Designing a minibinder against a viral N-acetyltransferase domain

The starting design is a helical minibinder of 75 residues, set against an N-acetyltransferase domain-containing protein from a viral metagenome. All structures and changes in binding described here come from computation, not measurement.

Target sequence: MNIGTPSTYTQSKLIGTNSPTELKEGSYWMNIKENNEIVASLYVNPYNNTAYIIRDVFVSEKYRNKGYGSQLISGILEHLKLKNRSIYLYVDPKNIGAMKLYKKFNFKLIKSEGIWGDKYKFIP

Starting binder: GRSSYTVEEFREAFAEVKKGGELRELLKLLRIAIKKAKNPKLRKAAKEVLKSYKKTKDADGAFASFDAALDTLPD

Predicted structure:
């Protein structure tokens, strides 16, 4: 069942933008690679001192509809499982595919129509 | 998305940015404020903060300036 071994997931400490004075501790990208190319990714960010937020969930257009979104979300939930903390995300409600994906993994809508889109929460 | 947002909605969005402390998220919010803030003083303030950041690269200053603008404007 698990198509990806840990070898298809990487955690990198890429700060996608320059920190004003220093690297932001605890933030990282989680990537899925095929043939040494990143085909899907998300950004993980500490959220307050109690939780995590995922941002910038992306699947390369070439690799869409092949299960990489599910693999990415399943992977981050497994990775953060031992932390036993809530995980948040925002999604544009027009992105029906992403919304279905997050609901499949038991993310629950907690606030709608914000500037960042709809806010979802996963409770471990 | 909506075509415009209130000052209070921007205060809430900025509070989310502060929880993570990421400059990239502040810059995204400034661009949204320039385009969609209903209050024209907030649109102007967001433009000035972004302009100042581009010149100085002072991220702490950008956070402080936008915070002050949000704090002083009516809803």
């Amino acid at each position: 069942m698990n198509i990806g071994t840990p070898s298809t997931y990487t955690q990198s400490k890429l700060i996608g933008t320059n920190s004003p004075t220093e690297l932001k501790e605890g933030s990282y990208w989680m990537n899925i690679k095929e043939n040494n190319e990143i085909v899907a990714s998300l950004y993980v960010n500490p959220y307050n001192n109690t939780a995590y937020i995922i941002r910038d969930v992306f699947v390369s257009e070439k690799y869409r509809n092949k299960g990489y979104g599910s693999q990415l979300i399943s992977g981050i939930l497994e990775h953060l499982k031992l932390k036993n903390r809530s995980i948040y995300l925002y999604v544009d409600p027009k992105n029906i595919g992403a919304m279905k994906l997050y609901k499949k993994f038991n993310f629950k809508l907690i606030k709608s129509e914000g500037i960042w889109g709809d806010k979802y929460k996963f409770i471990p | 998305g909506r075509s415009s947002y209130t000052v209070e909605e921007f205060r809430e969005a900025f509070a989310e940015v502060k929880k993570g402390g990421e400059l990239r998220e502040l810059l995204k919010l400034l661009r949204i404020a320039i385009k969609k803030a209903k209050n024209p003083k907030l649109r102007k303030a967001a433009k000035e903060v972004l302009k100042s950041y581009k010149k100085t690269k002072d991220a702490d200053g950008a956070f402080a300036s936008f915070d002050a603008a949000l704090d002083t404007l009516p809803d």

The binder rests mainly on its first two helices. Its Tyr5, Phe10, Ala13, Val17, Lys28, Leu29 and Ile32 gather around Ile115 and Trp116 in a target loop. Its Glu16 hydrogen-bonds to Tyr47 and Tyr90 on the target's strands and pairs with target Lys119, while charged side chains on helix 2 meet target Arg55 and Asp56. Each trial makes swaps in the baseline, the best design so far.

1. G20S + E25H. Binder Gly20, in helix 1, makes a backbone hydrogen bond to target Lys24. Binder Glu25, in helix 2, pairs with target Arg55 but lies near the like-charged Asp56. With these swaps, predicted binding improves, and both enter the baseline. Ser20 packs against target Arg55 and bonds through its backbone to Tyr43, while His25 hydrogen-bonds to target Asp56. Turning a repulsion into a hydrogen bond plausibly helps, though neither swap is tested alone.

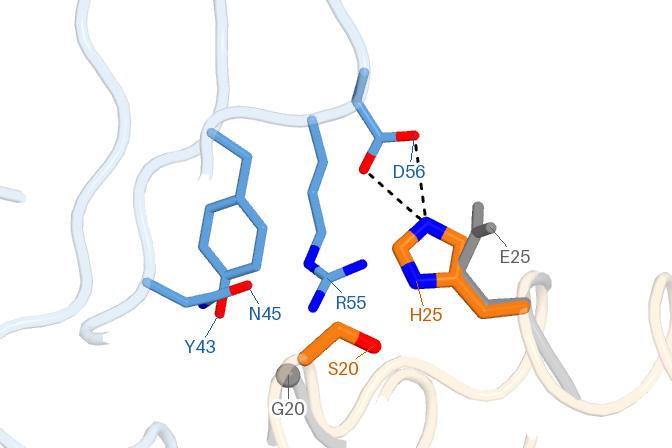
G20S + E25H near target Tyr43, Arg55 and Asp56, with the old binder laid onto the new pose, old side chains gray, new ones orange and target residues blue. Dashes in these pictures mark polar contacts in a single prediction; some don't hold up in repeat predictions, and the text doesn't count them.

2. A13L + E16L. In helix 1, Ala13 lies against target Ile115 and Trp116, while Glu16 hydrogen-bonds to target Tyr47 and Tyr90 and now pairs with Arg55. The predicted effect on binding is strongly unfavorable. No reliable pose emerges, so the new contacts are unknown. Leucine may crowd the space that alanine fits, and it cannot replace glutamate's polar bonds.

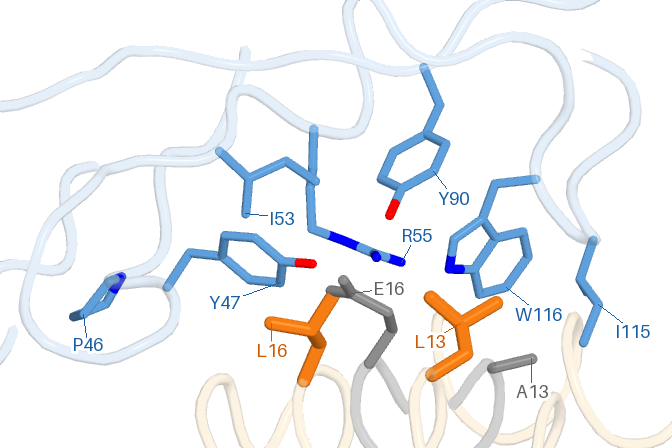
A13L + E16L with target Tyr47, Arg55, Tyr90, Ile115 and Trp116.

3. E16I + E22D. Binder Glu16 links the two target tyrosines and Arg55, and Glu22, in the loop after helix 1, rests on target Tyr43. Under these swaps, the interface is expected to weaken. The binder shifts, Ile16 touches only target Tyr90, and Asp22 has no lasting partner. Losing glutamate's bonds at position 16 and some reach at 22 could both contribute.

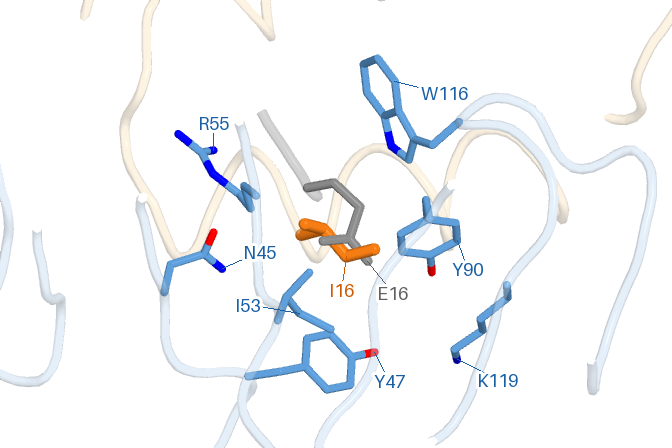
E16I among target Tyr47, Arg55, Tyr90 and Lys119.

4. E16L + V17M. Beside Glu16 and its polar network, binder Val17 leans on target Trp116. In terms of predicted binding, the variant is inferior to the baseline. In a shifted pose, Met17 still meets the tryptophan, and Leu16 lies against target Tyr47, Ile53 and Tyr90. Nonpolar packing here seems a poor substitute for a carboxylate's bonds, although methionine may share the blame.

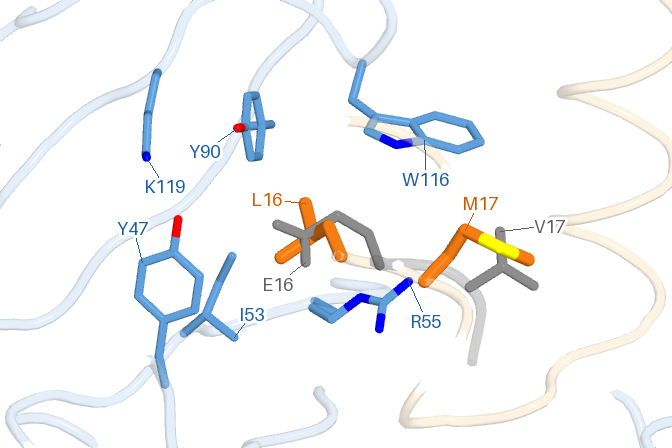
E16L + V17M with target Tyr47, Ile53, Tyr90 and Trp116.

5. R2K + D60E. Arg2, in the binder's opening loop, touches target Glu113, and Asp60, in helix 4, has no regular target contact. The computed binding outlook is neutral, so the baseline stays. Lys2 keeps the same partner and Glu60 gains none, as might be expected of swaps that preserve charge. A hydrogen bond from binder Tyr53 to target Asn18 disappears at no evident cost.

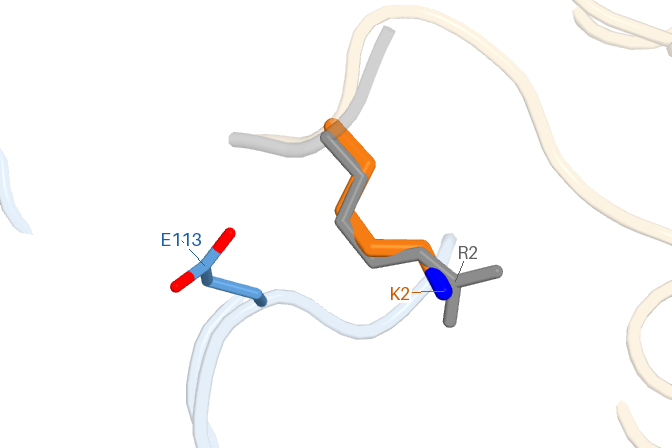
R2K beside target Glu113.

6. R24Y + F63L. Arg24, in helix 2, rests on target Trp29 and forms a salt bridge with Asp56, while Phe63, in helix 4, has no steady partner on the target. Here, predicted binding suffers. Tyr24 hydrogen-bonds to target Asp56, but the pose moves and binder His25 loses its own bond to that residue. A positive charge probably suits this acidic spot better than a neutral ring, though Leu63 could also affect the fold.

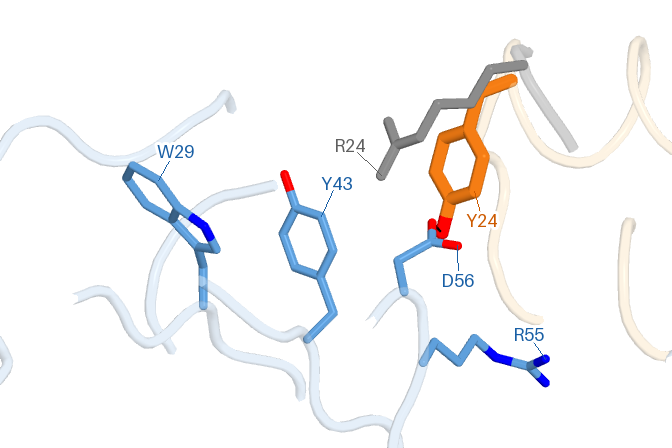
R24Y with target Trp29, Tyr43, Arg55 and Asp56.

7. R2Q + L29M. Binder Arg2 touches target Glu113, and Leu29, in helix 2, sits against target Trp116. The modelled effect on binding is highly unfavorable. Gln2 and Met29 keep those partners, so the contacts do little to explain so large a drop. The lost charge or methionine's greater flexibility might matter.

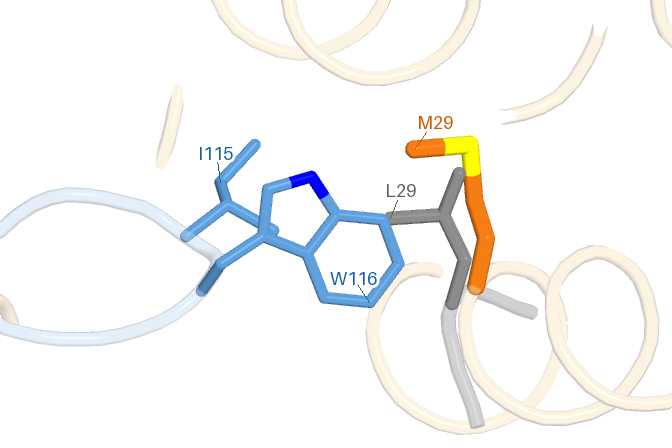
L29M beside target Ile115 and Trp116.

8. V17L + E22D. Binder Val17 contacts target Trp116, and binder Glu22 contacts target Tyr43. Under this pair, the computed interface becomes weaker. Leu17 stays on the tryptophan and Asp22 hydrogen-bonds to target Asn45, but the binder moves. Its Glu16 loses a hydrogen bond to target Tyr47 and its packing against Tyr90, which suggests that the cost may fall on an unedited neighbor.

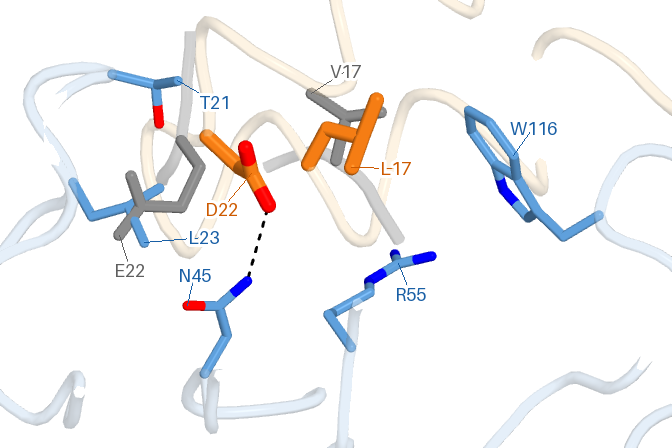
V17L + E22D near target Asn45, Arg55 and Trp116, with the old binder laid onto the new pose.

9. E16R + V17F. Binder Glu16 pairs with target Arg55, and binder Val17 touches target Trp116. For binding the target, this variant is predicted to be far inferior to the baseline. The pose shifts, Arg16 sits close to the like-charged Arg55, and Phe17 meets the tryptophan. Binder Tyr5 also loses its hydrogen bonds to the target backbone. Repulsion and added bulk probably unseat helix 1.

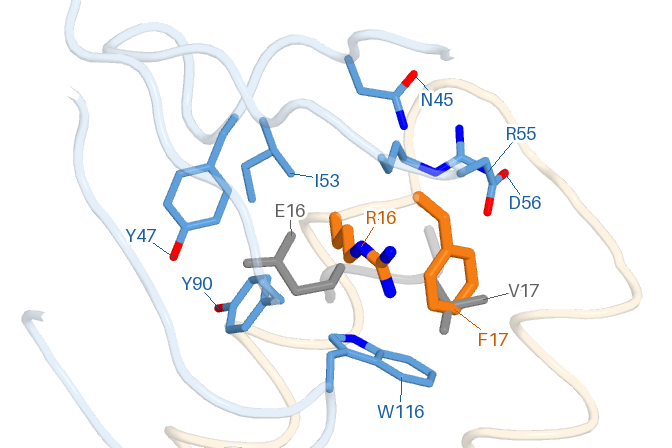
E16R + V17F with target Ile53, Arg55, Tyr90 and Trp116.

10. Y5E + F10H. Tyr5, in the opening loop, hydrogen-bonds to the backbone of target Glu113 and Gly114, and joins Phe10 of helix 1 in covering target Ile115. The computed outlook for binding is sharply negative. The binder cannot be placed with confidence. More polar side chains likely make a poor cover for isoleucine, and Glu5 could also repel target Glu113.

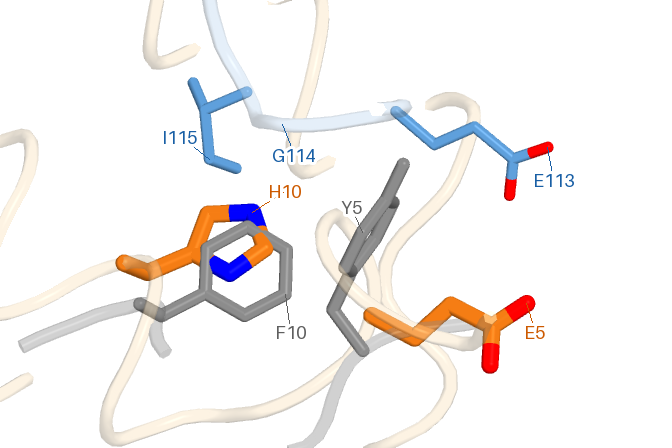
Y5E + F10H with target Glu113, Gly114 and Ile115.

11. L29V + Y53F. Binder Leu29 lies on target Trp116, and Tyr53, in helix 3, hydrogen-bonds to target Asn18. With this pair, binding is predicted to suffer. Val29 still reaches the tryptophan, Phe53 lacks the hydroxyl for the old bond, and binder His25 loses its bond to target Asp56. Since the Asn18 bond vanishes harmlessly in trial 5, the shorter valine is the likelier cause.

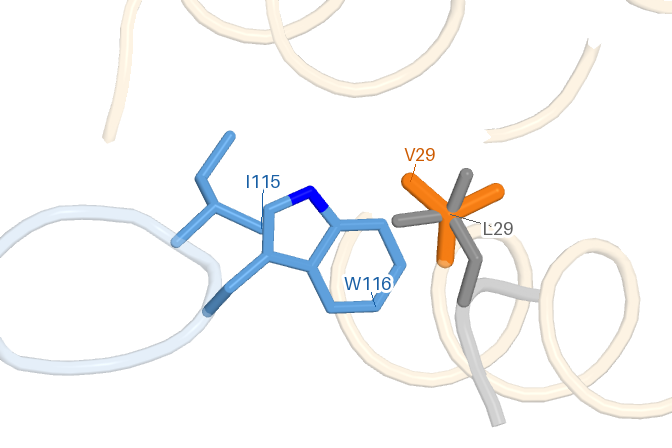
L29V next to target Ile115 and Trp116.

12. K18P + L29D. Lys18, in helix 1, only grazes target Lys24, while binder Leu29 helps enclose target Trp116. The expected effect on binding is unfavorable. In an altered pose, Pro18 meets target Asn45, and Asp29 pairs with target Arg55 while still touching Trp116. Binder Glu16 trades target Arg55 for Lys119. The new salt bridges may not repay the cost of a charge against the ring and a proline in a helix.

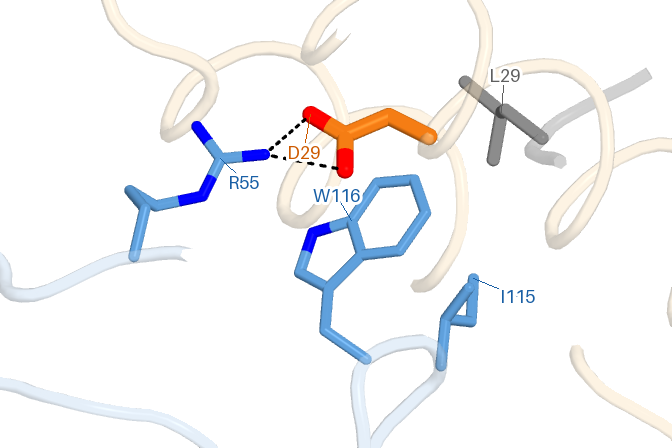
L29D with target Arg55, Ile115 and Trp116.

13. K19R + E22I. Lys19, late in helix 1, hydrogen-bonds to the backbone of target Tyr47, and binder Glu22 rests on target Tyr43. Under these swaps, the modelled interface is about as strong as before, and neither is kept. Arg19 merely brushes the target, while Ile22 finds target Leu14. Either the old contacts matter little, or the new packing offsets their loss.

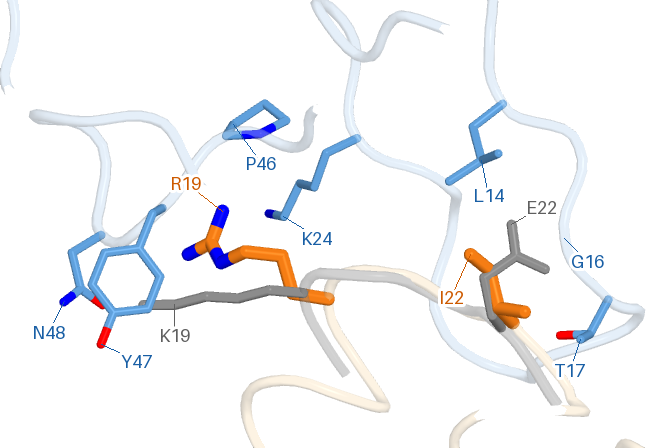
K19R + E22I with target Leu14, Lys24, Tyr47 and Asn48.

14. E16N + E22S. Binder Glu16 bonds to target Tyr47, Tyr90 and Arg55, and binder Glu22 touches target Tyr43. In predicted binding, the variant falls below the baseline. The pose shifts, Asn16 only skims target Tyr47 and Arg55, and Ser22 holds no contact. Polarity alone appears insufficient at position 16, where glutamate's length and charge probably both count.

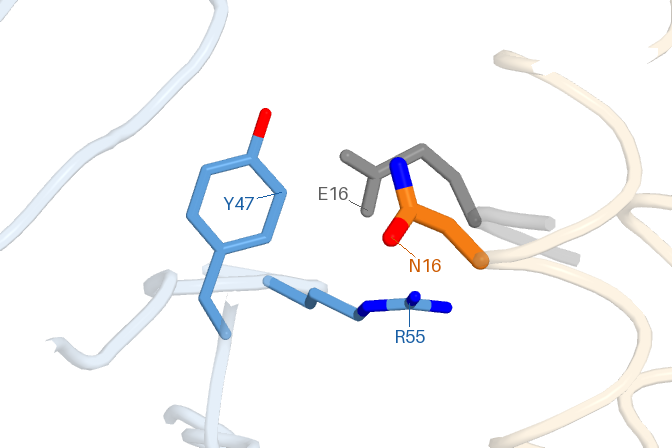
E16N near target Tyr47 and Arg55, with the old binder laid onto the new pose.

15. G1M + D60E. Gly1, at the binder's tip, hardly reaches target Glu113, and binder Asp60 has no stable target contact. The predicted binding outlook is neutral, and the baseline stands. Met1 settles against target Pro93 and Gly117, while Glu60 remains unengaged. Extra packing at a presumably mobile chain end seems to buy little.

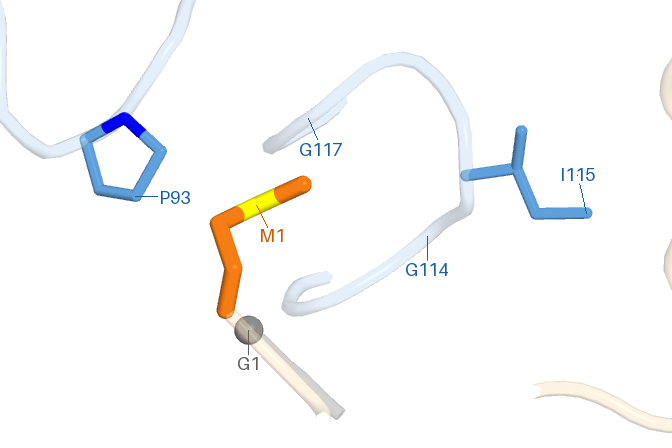
G1M with target Pro93, Gly114, Ile115 and Gly117.

16. V17I + K19D. Binder Val17 leans on target Trp116, and binder Lys19 bonds to the backbone of target Tyr47. Here, predicted binding improves greatly, and both swaps join the baseline. Ile17 stays on the tryptophan, while Asp19 lies against target Glu25 despite their like charges. As the pose shifts, binder Glu16 loses its hydrogen bond to target Tyr47 but gains a backbone bond to Asn45, packing against Ile53 and a salt bridge with Lys119. Isoleucine keeps valine's branching near the backbone and adds a carbon, so it may fit where leucine, methionine and phenylalanine seem not to. Asp19 may also help reseat the helix, so the credit cannot be divided.

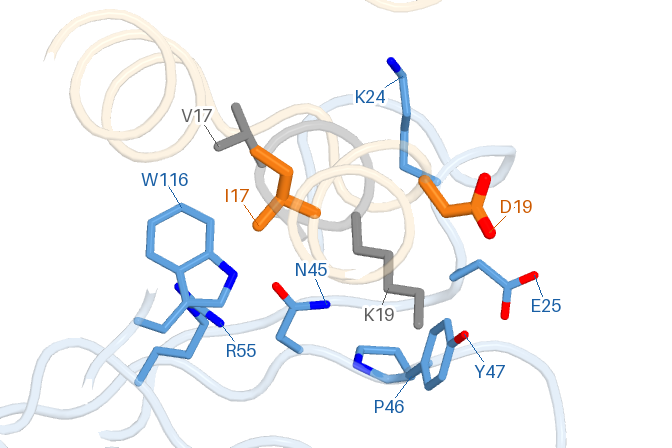
V17I + K19D with target Lys24, Glu25, Tyr47 and Trp116.

17. I17V + E22Y. Binder Ile17 sits on target Trp116, and binder Glu22 now just grazes target Tyr43. The computed effect on binding is strongly unfavorable. Val17 keeps the tryptophan contact and Tyr22 meets target Leu23 and Tyr43, but the pose moves. Backbone hydrogen bonds from binder Ala13 to target Trp116 and from binder Glu16 to target Asn45 are lost. This fits a preference for isoleucine, though the bulky tyrosine could equally be responsible.

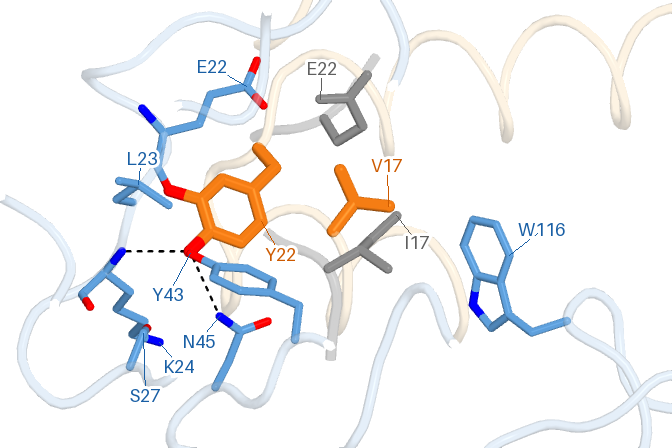
I17V + E22Y with target Leu23, Tyr43, Asn45 and Trp116.

18. Y5L + K28I. Binder Tyr5 bonds to the backbone of target Glu113 and Gly114, and Lys28, in helix 2, lies along target Trp116. Under these swaps, the interface is predicted to become much weaker. Leu5 touches target Ile115 but has no hydroxyl for those bonds, while Ile28 stays on the tryptophan. The missing bonds are the most visible explanation, though the loss of lysine may add to it.

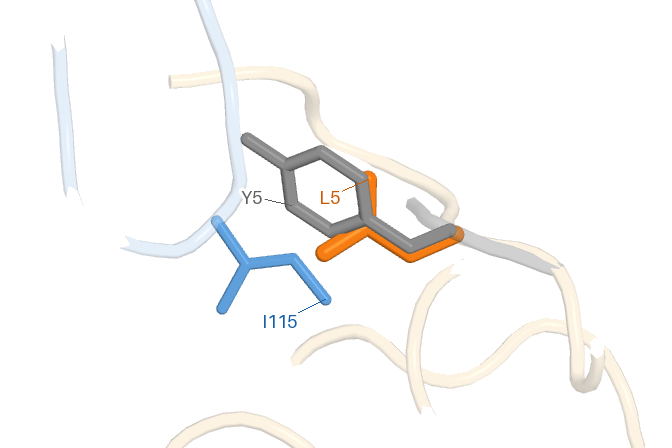
Y5L beside target Ile115, with the old binder laid onto the new pose.

19. F10L + L29Q. Binder Phe10 covers target Ile115, and binder Leu29 covers target Trp116. In terms of expected binding, the variant is far inferior to the baseline. No dependable pose is found. A smaller side chain at position 10 and a polar one at 29 plausibly loosen the hold on both target residues at once.

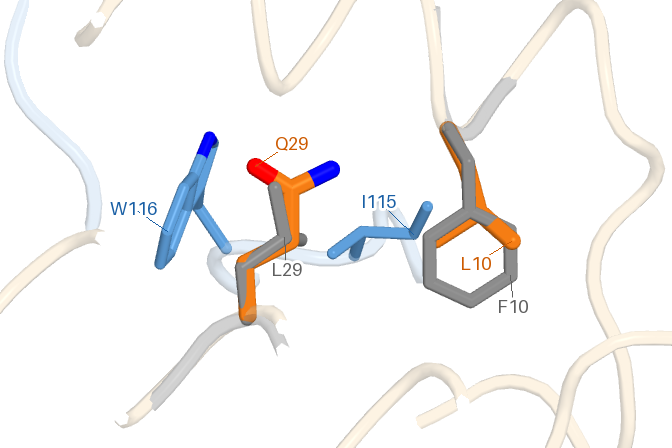
F10L + L29Q near target Ile115 and Trp116, with the variant laid onto the earlier design's pose.

The best design overall comes from trial 16 and carries V17I + K19D + G20S + E25H. Its interface is modelled with confidence, and it is predicted to bind far better than the starting design.

Final binder: GRSSYTVEEFREAFAEIKDSGELRHLLKLLRIAIKKAKNPKLRKAAKEVLKSYKKTKDADGAFASFDAALDTLPD

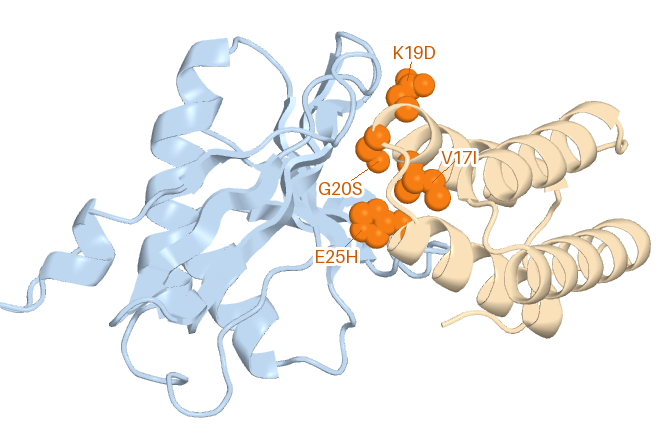
The whole final complex, with the target pale blue, the binder pale orange and the side chains that differ from the start as orange spheres.

The predictions favor a close, largely nonpolar fit around target Ile115 and Trp116. On the binder, that means aromatic Tyr5 and Phe10, a small Ala13, branched Ile17, Leu29 and Ile32, and the long chain of Lys28, with Tyr5 also bonding to the target backbone. They favor glutamate at binder position 16, reaching target Tyr90 and Lys119, and positive or hydrogen-bonding partners for target Asp56, supplied by Arg24 and His25. Binder Asp19 and Ser20 accompany the gains, but their own roles are unclear, and positions 1 and 60 appear tolerant.

Because the swaps come in pairs, each single-position preference is an inference. Taken together, the predictions argue against replacing the binder's Glu16 or Arg24, enlarging its Ala13, giving up its aromatic rings at 5 and 10, or making position 29 shorter, more flexible or polar.